The target is the pathogenicity locus protein from Bacillus weihaiensis.

Target sequence: MKNKTPKLPLSQEQKSLLRKKKMKICDIHRLHIEEIQEIFSLTIEEAKTLKGLASFQAIPSIGYELAYKMVHLLGFYRVDQLRMKKWPDVFQQLEQTLGCWTDSCVEDQIICIIHHVNNPDSEKVWYDFTQERKEYRMKHGYPDTRPTMPWYEK

Starting minibinder: NRARRRRAMRRAVIRRLLDGGGVSEEAEEAFEAMEDASEEEEEAFVASTFSSSAEQALLQHLENELD

Here is the predicted structure of the unmutated complex.
Amino acid sequence: MKNKTPKLPLSQEQKSLLRKKKMKICDIHRLHIEEIQEIFSLTIEEAKTLKGLASFQAIPSIGYELAYKMVHLLGFYRVDQLRMKKWPDVFQQLEQTLGCWTDSCVEDQIICIIHHVNNPDSEKVWYDFTQERKEYRMKHGYPDTRPTMPWYEK
Amino acid sequence: NRARRRRAMRRAVIRRLLDGGGVSEEAEEAFEAMEDASEEEEEAFVASTFSSSAEQALLQHLENELD
């Protein structure tokens, strides 16, 4: 899990640049944004995107689809940007951006991300957090502003 | 409507399990080819592809999200 290969939008030329540096795709998340810029000759925004996509996928059980949401919909490009964030707020922000409520797995995946920010050596997967989410929502509910359209109708 | 929601949830859970689950591209392609699969076929796919804890996650989401 810790060394799984993330799904990244890399061209064959970009993969060749990695091979010249004797680096693997799974190593990209360990690079500073400046290093990513230099290796691939990218703009700062392109390097941030690649850093974010690689970094979220380094989290156990988190794949490209959720990393896409974190980076492209929510604007996070480093996992440590979430250190002071609370998962209900991040999930609310996601659903507001989407305009619909999502399946419950996505909520659990966000809890998993926040957990790993604060517990980097954890091996927990997103479906380990389902009970925590259920207890939280039983006690607190969802915000009144939650979208009413389900994802399967969009 | 309830049946549509149940099927949508089942397929969503499987998709989330695939996304970060370290499975082959072949497994992902196999699921996408199962557009018209029955619930039983989808559950068999999960049982053959993922761990028992992942299979329990599927069941747990279906029980609680559709009631």

Every structure and outcome here is a computer prediction, and none has been measured in the lab.

## Step 1: Met9, Asp19 and Ala57

With the binder's Met9 changed to Gln, Asp19 to Ser and Ala57 to Asp, the design ranks far worse. Originally, Met9 in helix 1 touches the target's Asp103 and Trp151, Asp19 hydrogen-bonds to the backbone of the target's Tyr64 and Glu65, and Ala57 in helix 4 meets the target's Tyr127. The variant cannot be placed reliably, and no single change can be blamed.

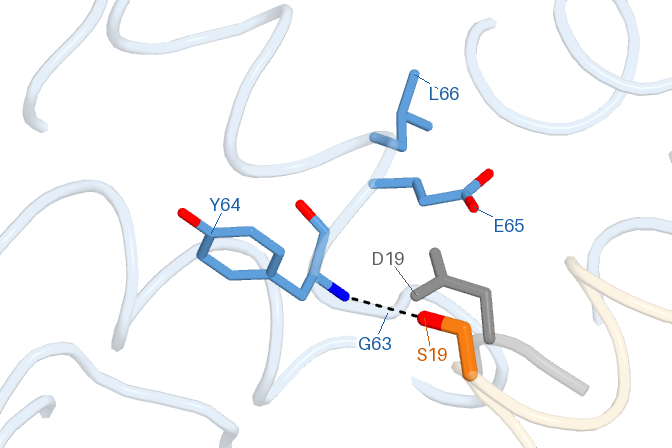
Asp19 to Ser beside target Gly63 through Leu66, with the old side chain gray, the new one orange and target residues blue. Throughout, dashed lines are the polar contacts of just the one model drawn; the text goes by what most predictions agree on, which may be fewer bonds.

## Step 2: Gly20

Changing the binder's Gly20 to Ala leaves the ranking about the same. This helix 1 glycine only grazes the target, and the added methyl rests against target Ser61. The starting design remains the running best.

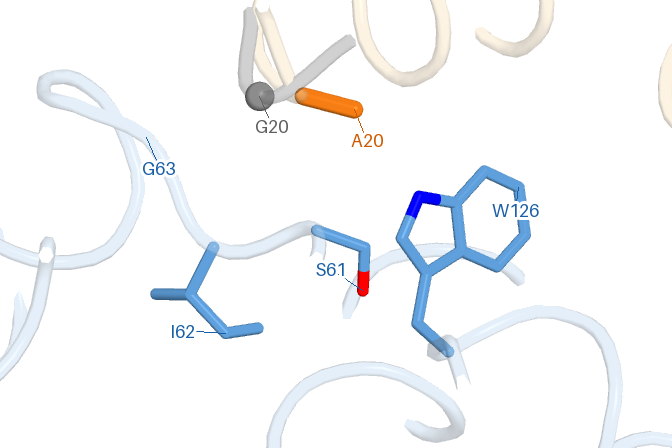
Gly20 to Ala near target Ser61, Ile62, Gly63 and Trp126.

## Step 3: Asp19

Asp19 to Glu ranks far worse. Glutamate keeps the charge and still hydrogen-bonds to the target backbone, now at Gly63, Glu65 and Leu66. But the binder shifts, and its Val13 leaves target Cys105. The longer side chain probably reaches this backbone at the expense of the fit elsewhere.

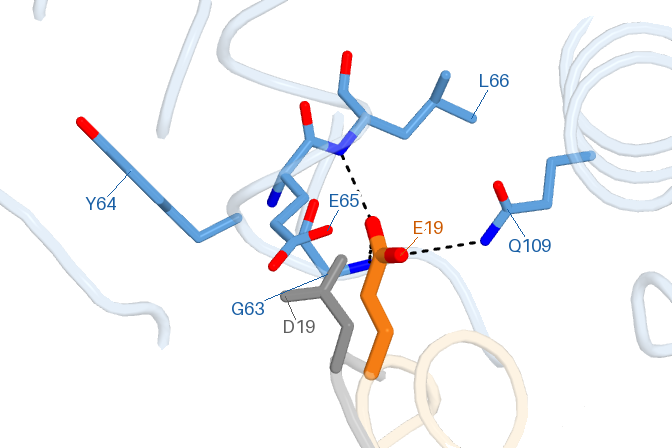
Asp19 to Glu with target Gly63 through Leu66 and Gln109.

## Step 4: Gly20, Leu58 and Glu65

Together, the binder changes Gly20 to Ser, Leu58 to Val and Glu65 to Asp rank better, and all three enter the running best.

Ser20 touches target Ser61 and hydrogen-bonds to target Trp126, a bond glycine has no side chain to make. In helix 4, Val58 meets target Tyr127, where leucine had no lasting contact. Asp65 trades a hydrogen bond to target Ser104 for salt bridges with target Arg133 and Lys134, though it lies near the target's negative Asp108. Any of these changes could account for the gain.

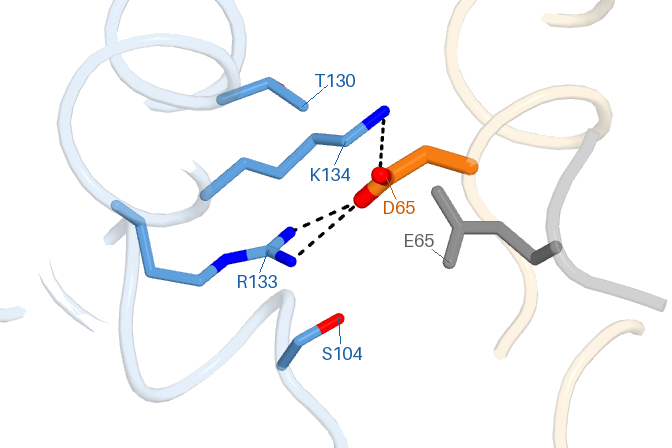
Binder Glu65 to Asp among target Ser104, Thr130, Arg133 and Lys134, with the old binder overlaid on the new pose.

## Step 5: Glu28

Swapping Glu28 to Gln in the binder's helix 2 makes little difference to the ranking. The neutral amide gives up a salt bridge with target Lys7, suggesting that this pairing contributes little.

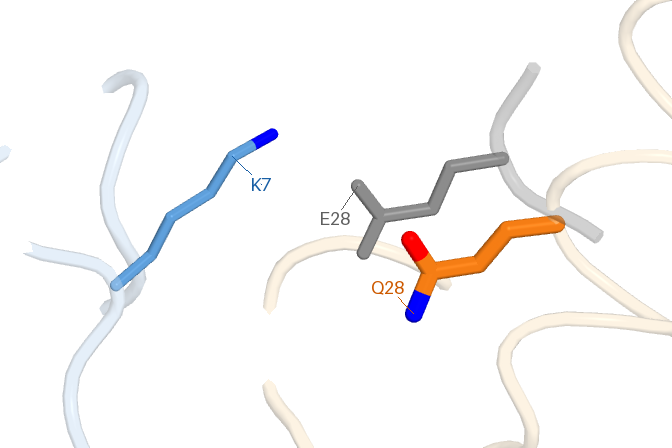
Glu28 to Gln near target Lys7.

## Step 6: Arg5, Glu28 and Val58

The combination of Arg5 to Leu, Glu28 to Asp and Val58 to Glu ranks worse. In helix 1, Leu5 keeps arginine's contacts with target Trp101 and Tyr152, while Asp28 loses target Lys7. Glu58 stays against target Tyr127 and hydrogen-bonds to target Thr130, but the binder's His61 loses its own bond to that threonine, and Asp65 parts from target Arg133. Disturbing helix 4 may be the cost.

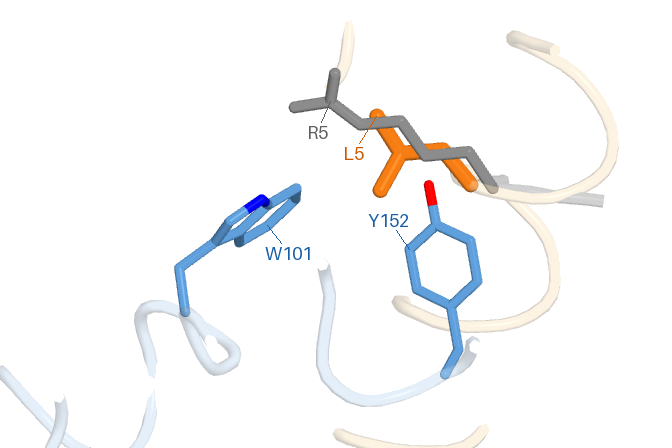
Arg5 to Leu beside target Trp101 and Tyr152.

## Step 7: Ala12, Glu28 and Val58

Changing Ala12 to Ser, Glu28 to Pro and Val58 to Thr gives a design that ranks far worse. Ser12, in helix 1, adds a hydrogen bond to target Asp103 but loses alanine's contact with target Trp151. Pro28 drops the salt bridge and may strain helix 2. Thr58 still touches target Tyr127, yet the links to target Thr130 and Arg133 break as in step 6. These effects cannot be separated.

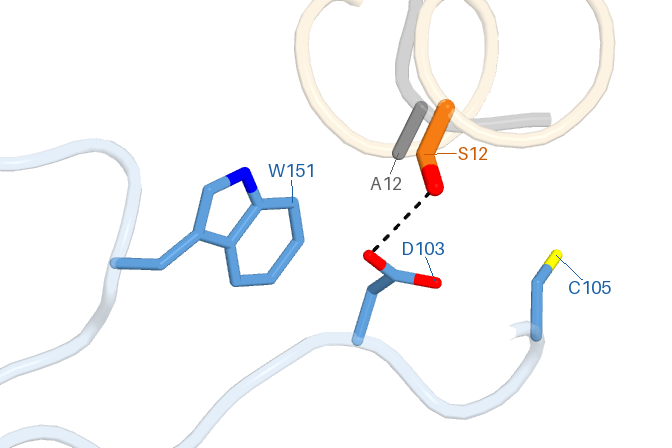
Ala12 to Ser with target Asp103, Cys105 and Trp151.

## Step 8: Met9, Asp19 and Glu25

Met9 to Leu, Asp19 to Leu and Glu25 to Ala, made together, rank far worse and yield no trustworthy complex. Met9 had rested on target Trp151, while Glu25 in helix 2 had no stable partner. The clearest chemical loss is at position 19, since leucine's side chain cannot hydrogen-bond.

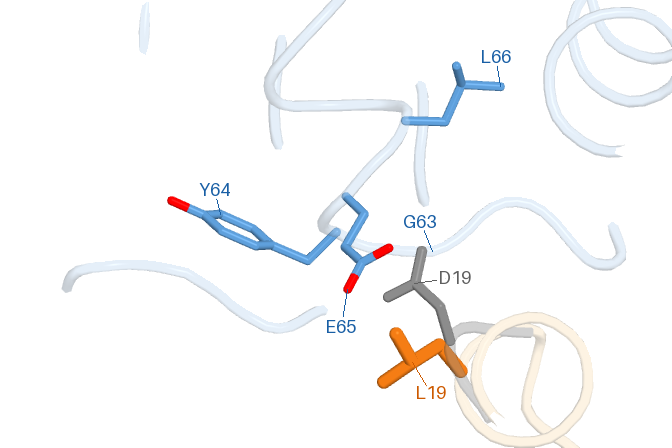
Asp19 to Leu beside target Gly63 through Leu66.

## Step 9: Ala8

With Ala8 changed to Met in helix 1, the ranking holds about level. Alanine touches target Tyr152, and methionine also reaches target Trp151. There is room for a larger residue, but filling it is apparently not enough.

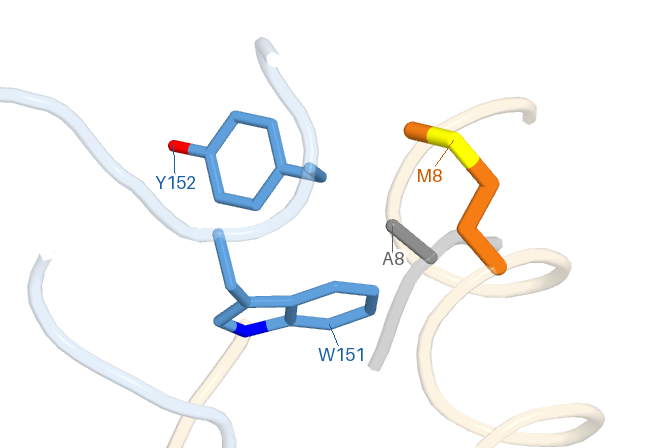
Ala8 to Met against target Trp151 and Tyr152.

## Step 10: Asp19

On its own, Asp19 to Leu ranks far worse, again without a dependable pose. This change is therefore enough to reproduce the outcome of step 8. Aspartate meets the start of a target helix, where exposed backbone NH groups favor a negative hydrogen-bond acceptor, and leucine probably leaves them unsatisfied.

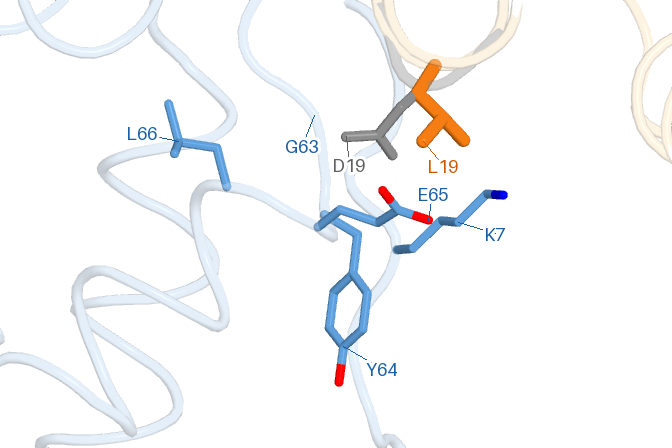
Asp19 to Leu with target Lys7 and Gly63 through Leu66.

## Step 11: Asp19

Asp19 to Ser, this time alone, ranks far worse. The bonds to the backbone of target Tyr64 and Glu65 disappear, leaving a backbone hydrogen bond with target Lys4. A short, neutral hydroxyl seems a poor substitute for the carboxylate.

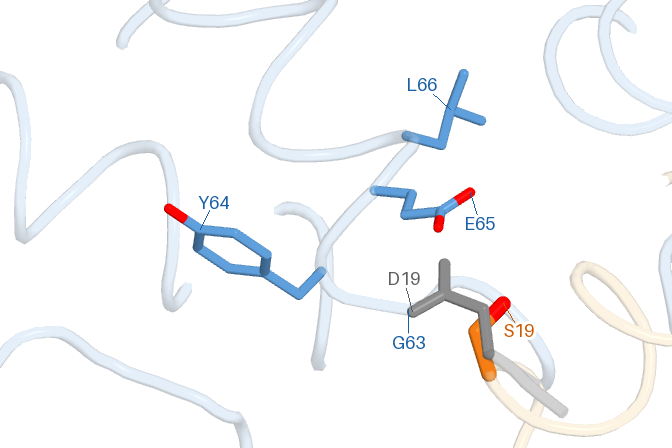
Asp19 to Ser next to target Gly63 through Leu66.

## Step 12: Asp65

The ranking hardly moves when the binder's Asp65 changes to Asn. Asparagine loses the salt bridges but stays against target Thr130 and hydrogen-bonds to target Lys134, while the binder's Asp67 picks up target Arg133. With that possible compensation, charge at position 65 looks optional.

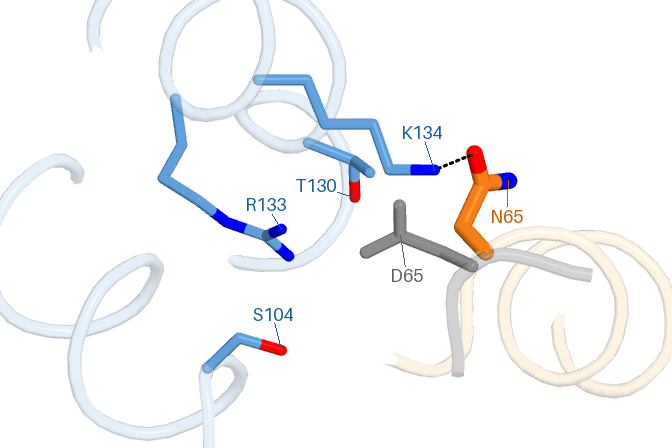
Asp65 to Asn among target Ser104, Thr130, Arg133 and Lys134.

## Step 13: Ala8

Ala8 to His ranks better and joins the running best. Histidine extends alanine's contact with target Tyr152 to target Trp151. Methionine reached the same pair without a gain, so the contacts alone do not explain this. A flat, rigid ring may suit these aromatic neighbors better than a flexible chain.

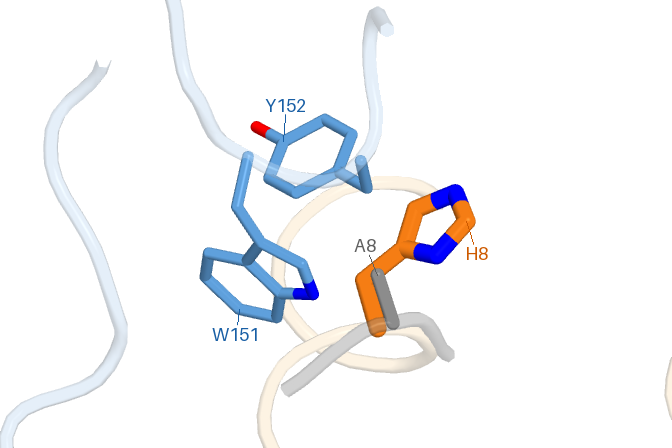
Ala8 to His against target Trp151 and Tyr152.

## Step 14: Asp19

Trimming Asp19 to Ala produces a design that ranks far worse. The methyl only brushes target Gly63, and the hydrogen bonds to the target backbone are gone. Since a small residue fares badly too, bulk alone is unlikely to explain leucine's result.

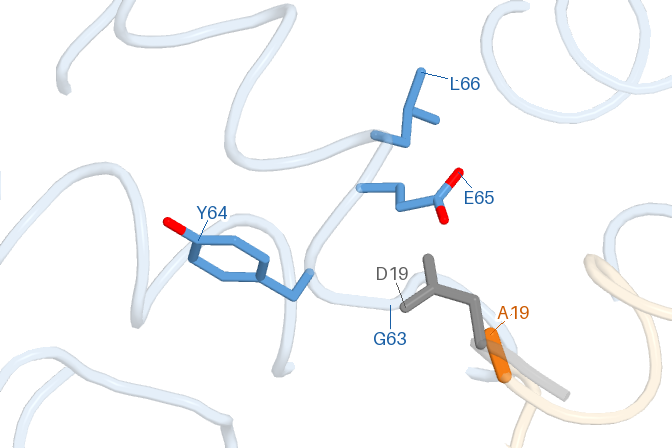
Asp19 to Ala beside target Gly63 through Leu66.

## Step 15: Asp65

The binder ranks worse with Asp65 changed to His. Aspartate's links to target Thr130, Arg133 and Lys134 give way to a faint contact with target Ser104, and binder Val58 leaves target Tyr127. As neutral asparagine was tolerated, the ring's shape is a likelier cause than the lost charge.

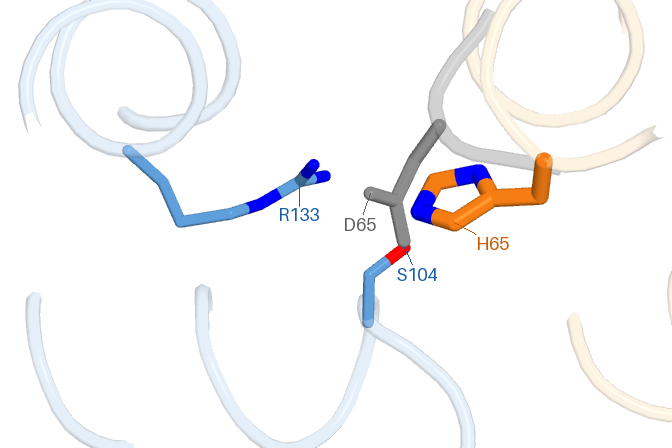
Asp65 to His with target Ser104 and Arg133, the old binder overlaid on the new pose.

## Step 16: Leu17, Asp19 and His61

Combining Leu17 to Trp, Asp19 to Asn and His61 to Ser ranks far worse, with no credible placement on the target. Leu17 in helix 1 had nestled against target Trp126 and Tyr127, and His61 in helix 4 had hydrogen-bonded to target Thr130 and the Tyr127 backbone. Asp19 also loses its charge here, so the cause could lie at any of these sites.

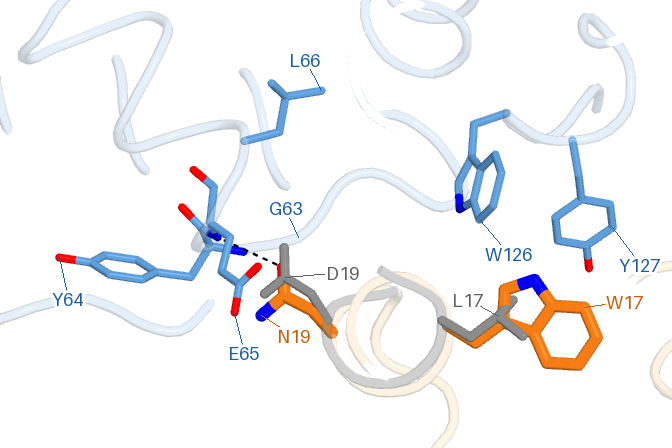
Asp19 to Asn and Leu17 to Trp, with target Gly63 through Leu66, Trp126 and Tyr127.

## Step 17: Leu62

Leu62 to Phe, in the binder's helix 4, ranks worse. Leucine lies against target Trp126 and Tyr127, whereas phenylalanine makes no lasting target contact, and neighboring His61 loses its bond to the target backbone. The larger ring probably does not fit leucine's space.

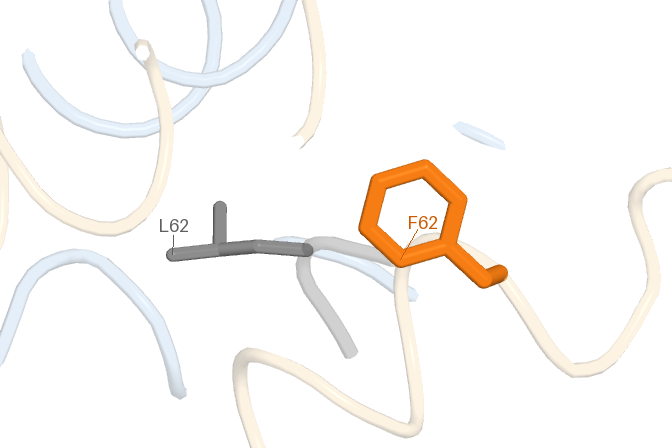
Leu62 to Phe, with the old binder overlaid on the new pose and no target residue close enough to draw.

## Step 18: Arg16

When Arg16 changes to His in helix 1, the design ranks worse. Arginine forms salt bridges with the target's Glu65 and Asp103 while lying along its Cys105, Val106 and Trp126. Histidine hydrogen-bonds to target Asp103 and Gln109 but loses the salt bridges and Val106. Spanning the acidic pair seems to need a long, positive side chain.

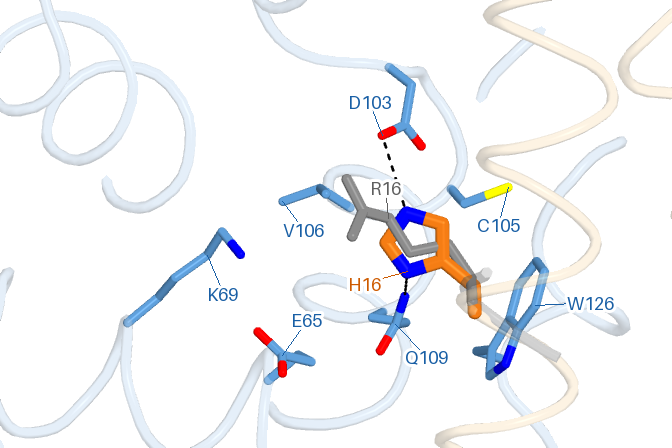
Arg16 to His among target Glu65, Lys69, Asp103, Cys105, Val106, Gln109 and Trp126.

## Step 19: Leu17

Changing Leu17 to Met ranks worse. Methionine keeps target Tyr127 but loses target Trp126, and binder His61 gives up its hydrogen bonds to the target. Branched leucine may fill the space beside both rings better.

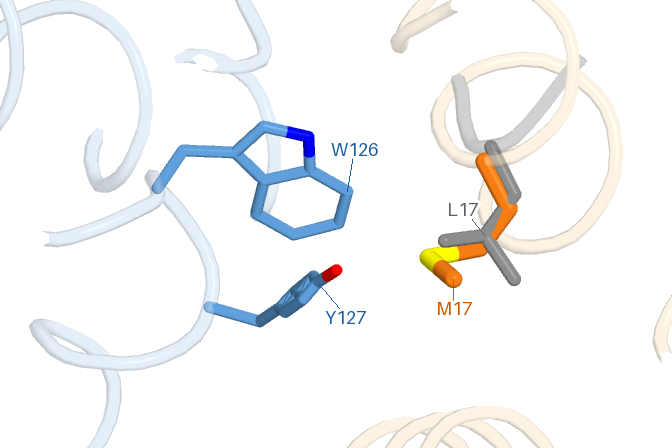
Leu17 to Met beside target Trp126 and Tyr127.

## What this target wants

The best design overall comes from step 13 and carries Ala8 to His, Gly20 to Ser, Leu58 to Val and Glu65 to Asp. It ranks better than the start, with a confidently predicted interface.

Final sequence: NRARRRRHMRRAVIRRLLDSGGVSEEAEEAFEAMEDASEEEEEAFVASTFSSSAEQAVLQHLENDLD

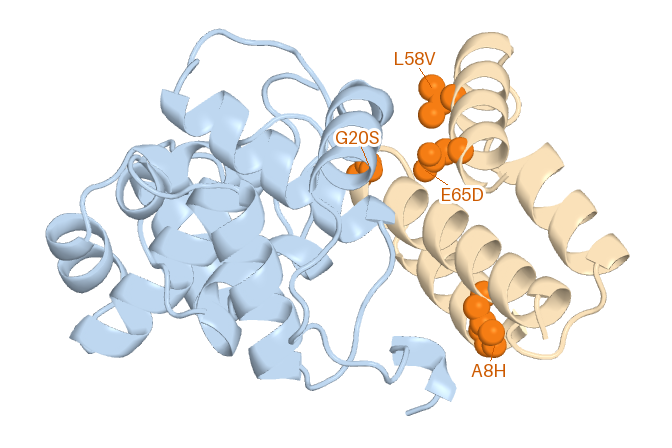
The final complex, with the target pale blue, the binder pale orange and side chains that differ from the start as orange spheres.

Above all, the predictions favor aspartate at binder position 19, bonded to the backbone of target Tyr64 and Glu65. Glu, Leu, Ser and Ala each rank far worse there. Helix 1 also does best with Arg16 between the target's Glu65 and Asp103, and His8 against its Trp151 and Tyr152.

Around the target's Trp126 and Tyr127, the predictions prefer leucine at binder positions 17 and 62, with Met17 and Phe62 best avoided. Ser20 and Val58 sit here too, though their benefit appears only as a group with Asp65. Binder position 65 accepts a short polar residue, Asp or Asn, in preference to His. Several lower-ranked designs lose binder His61's hydrogen bonds around target Thr130, so these look worth preserving, while the salt bridge to target Lys7 appears dispensable.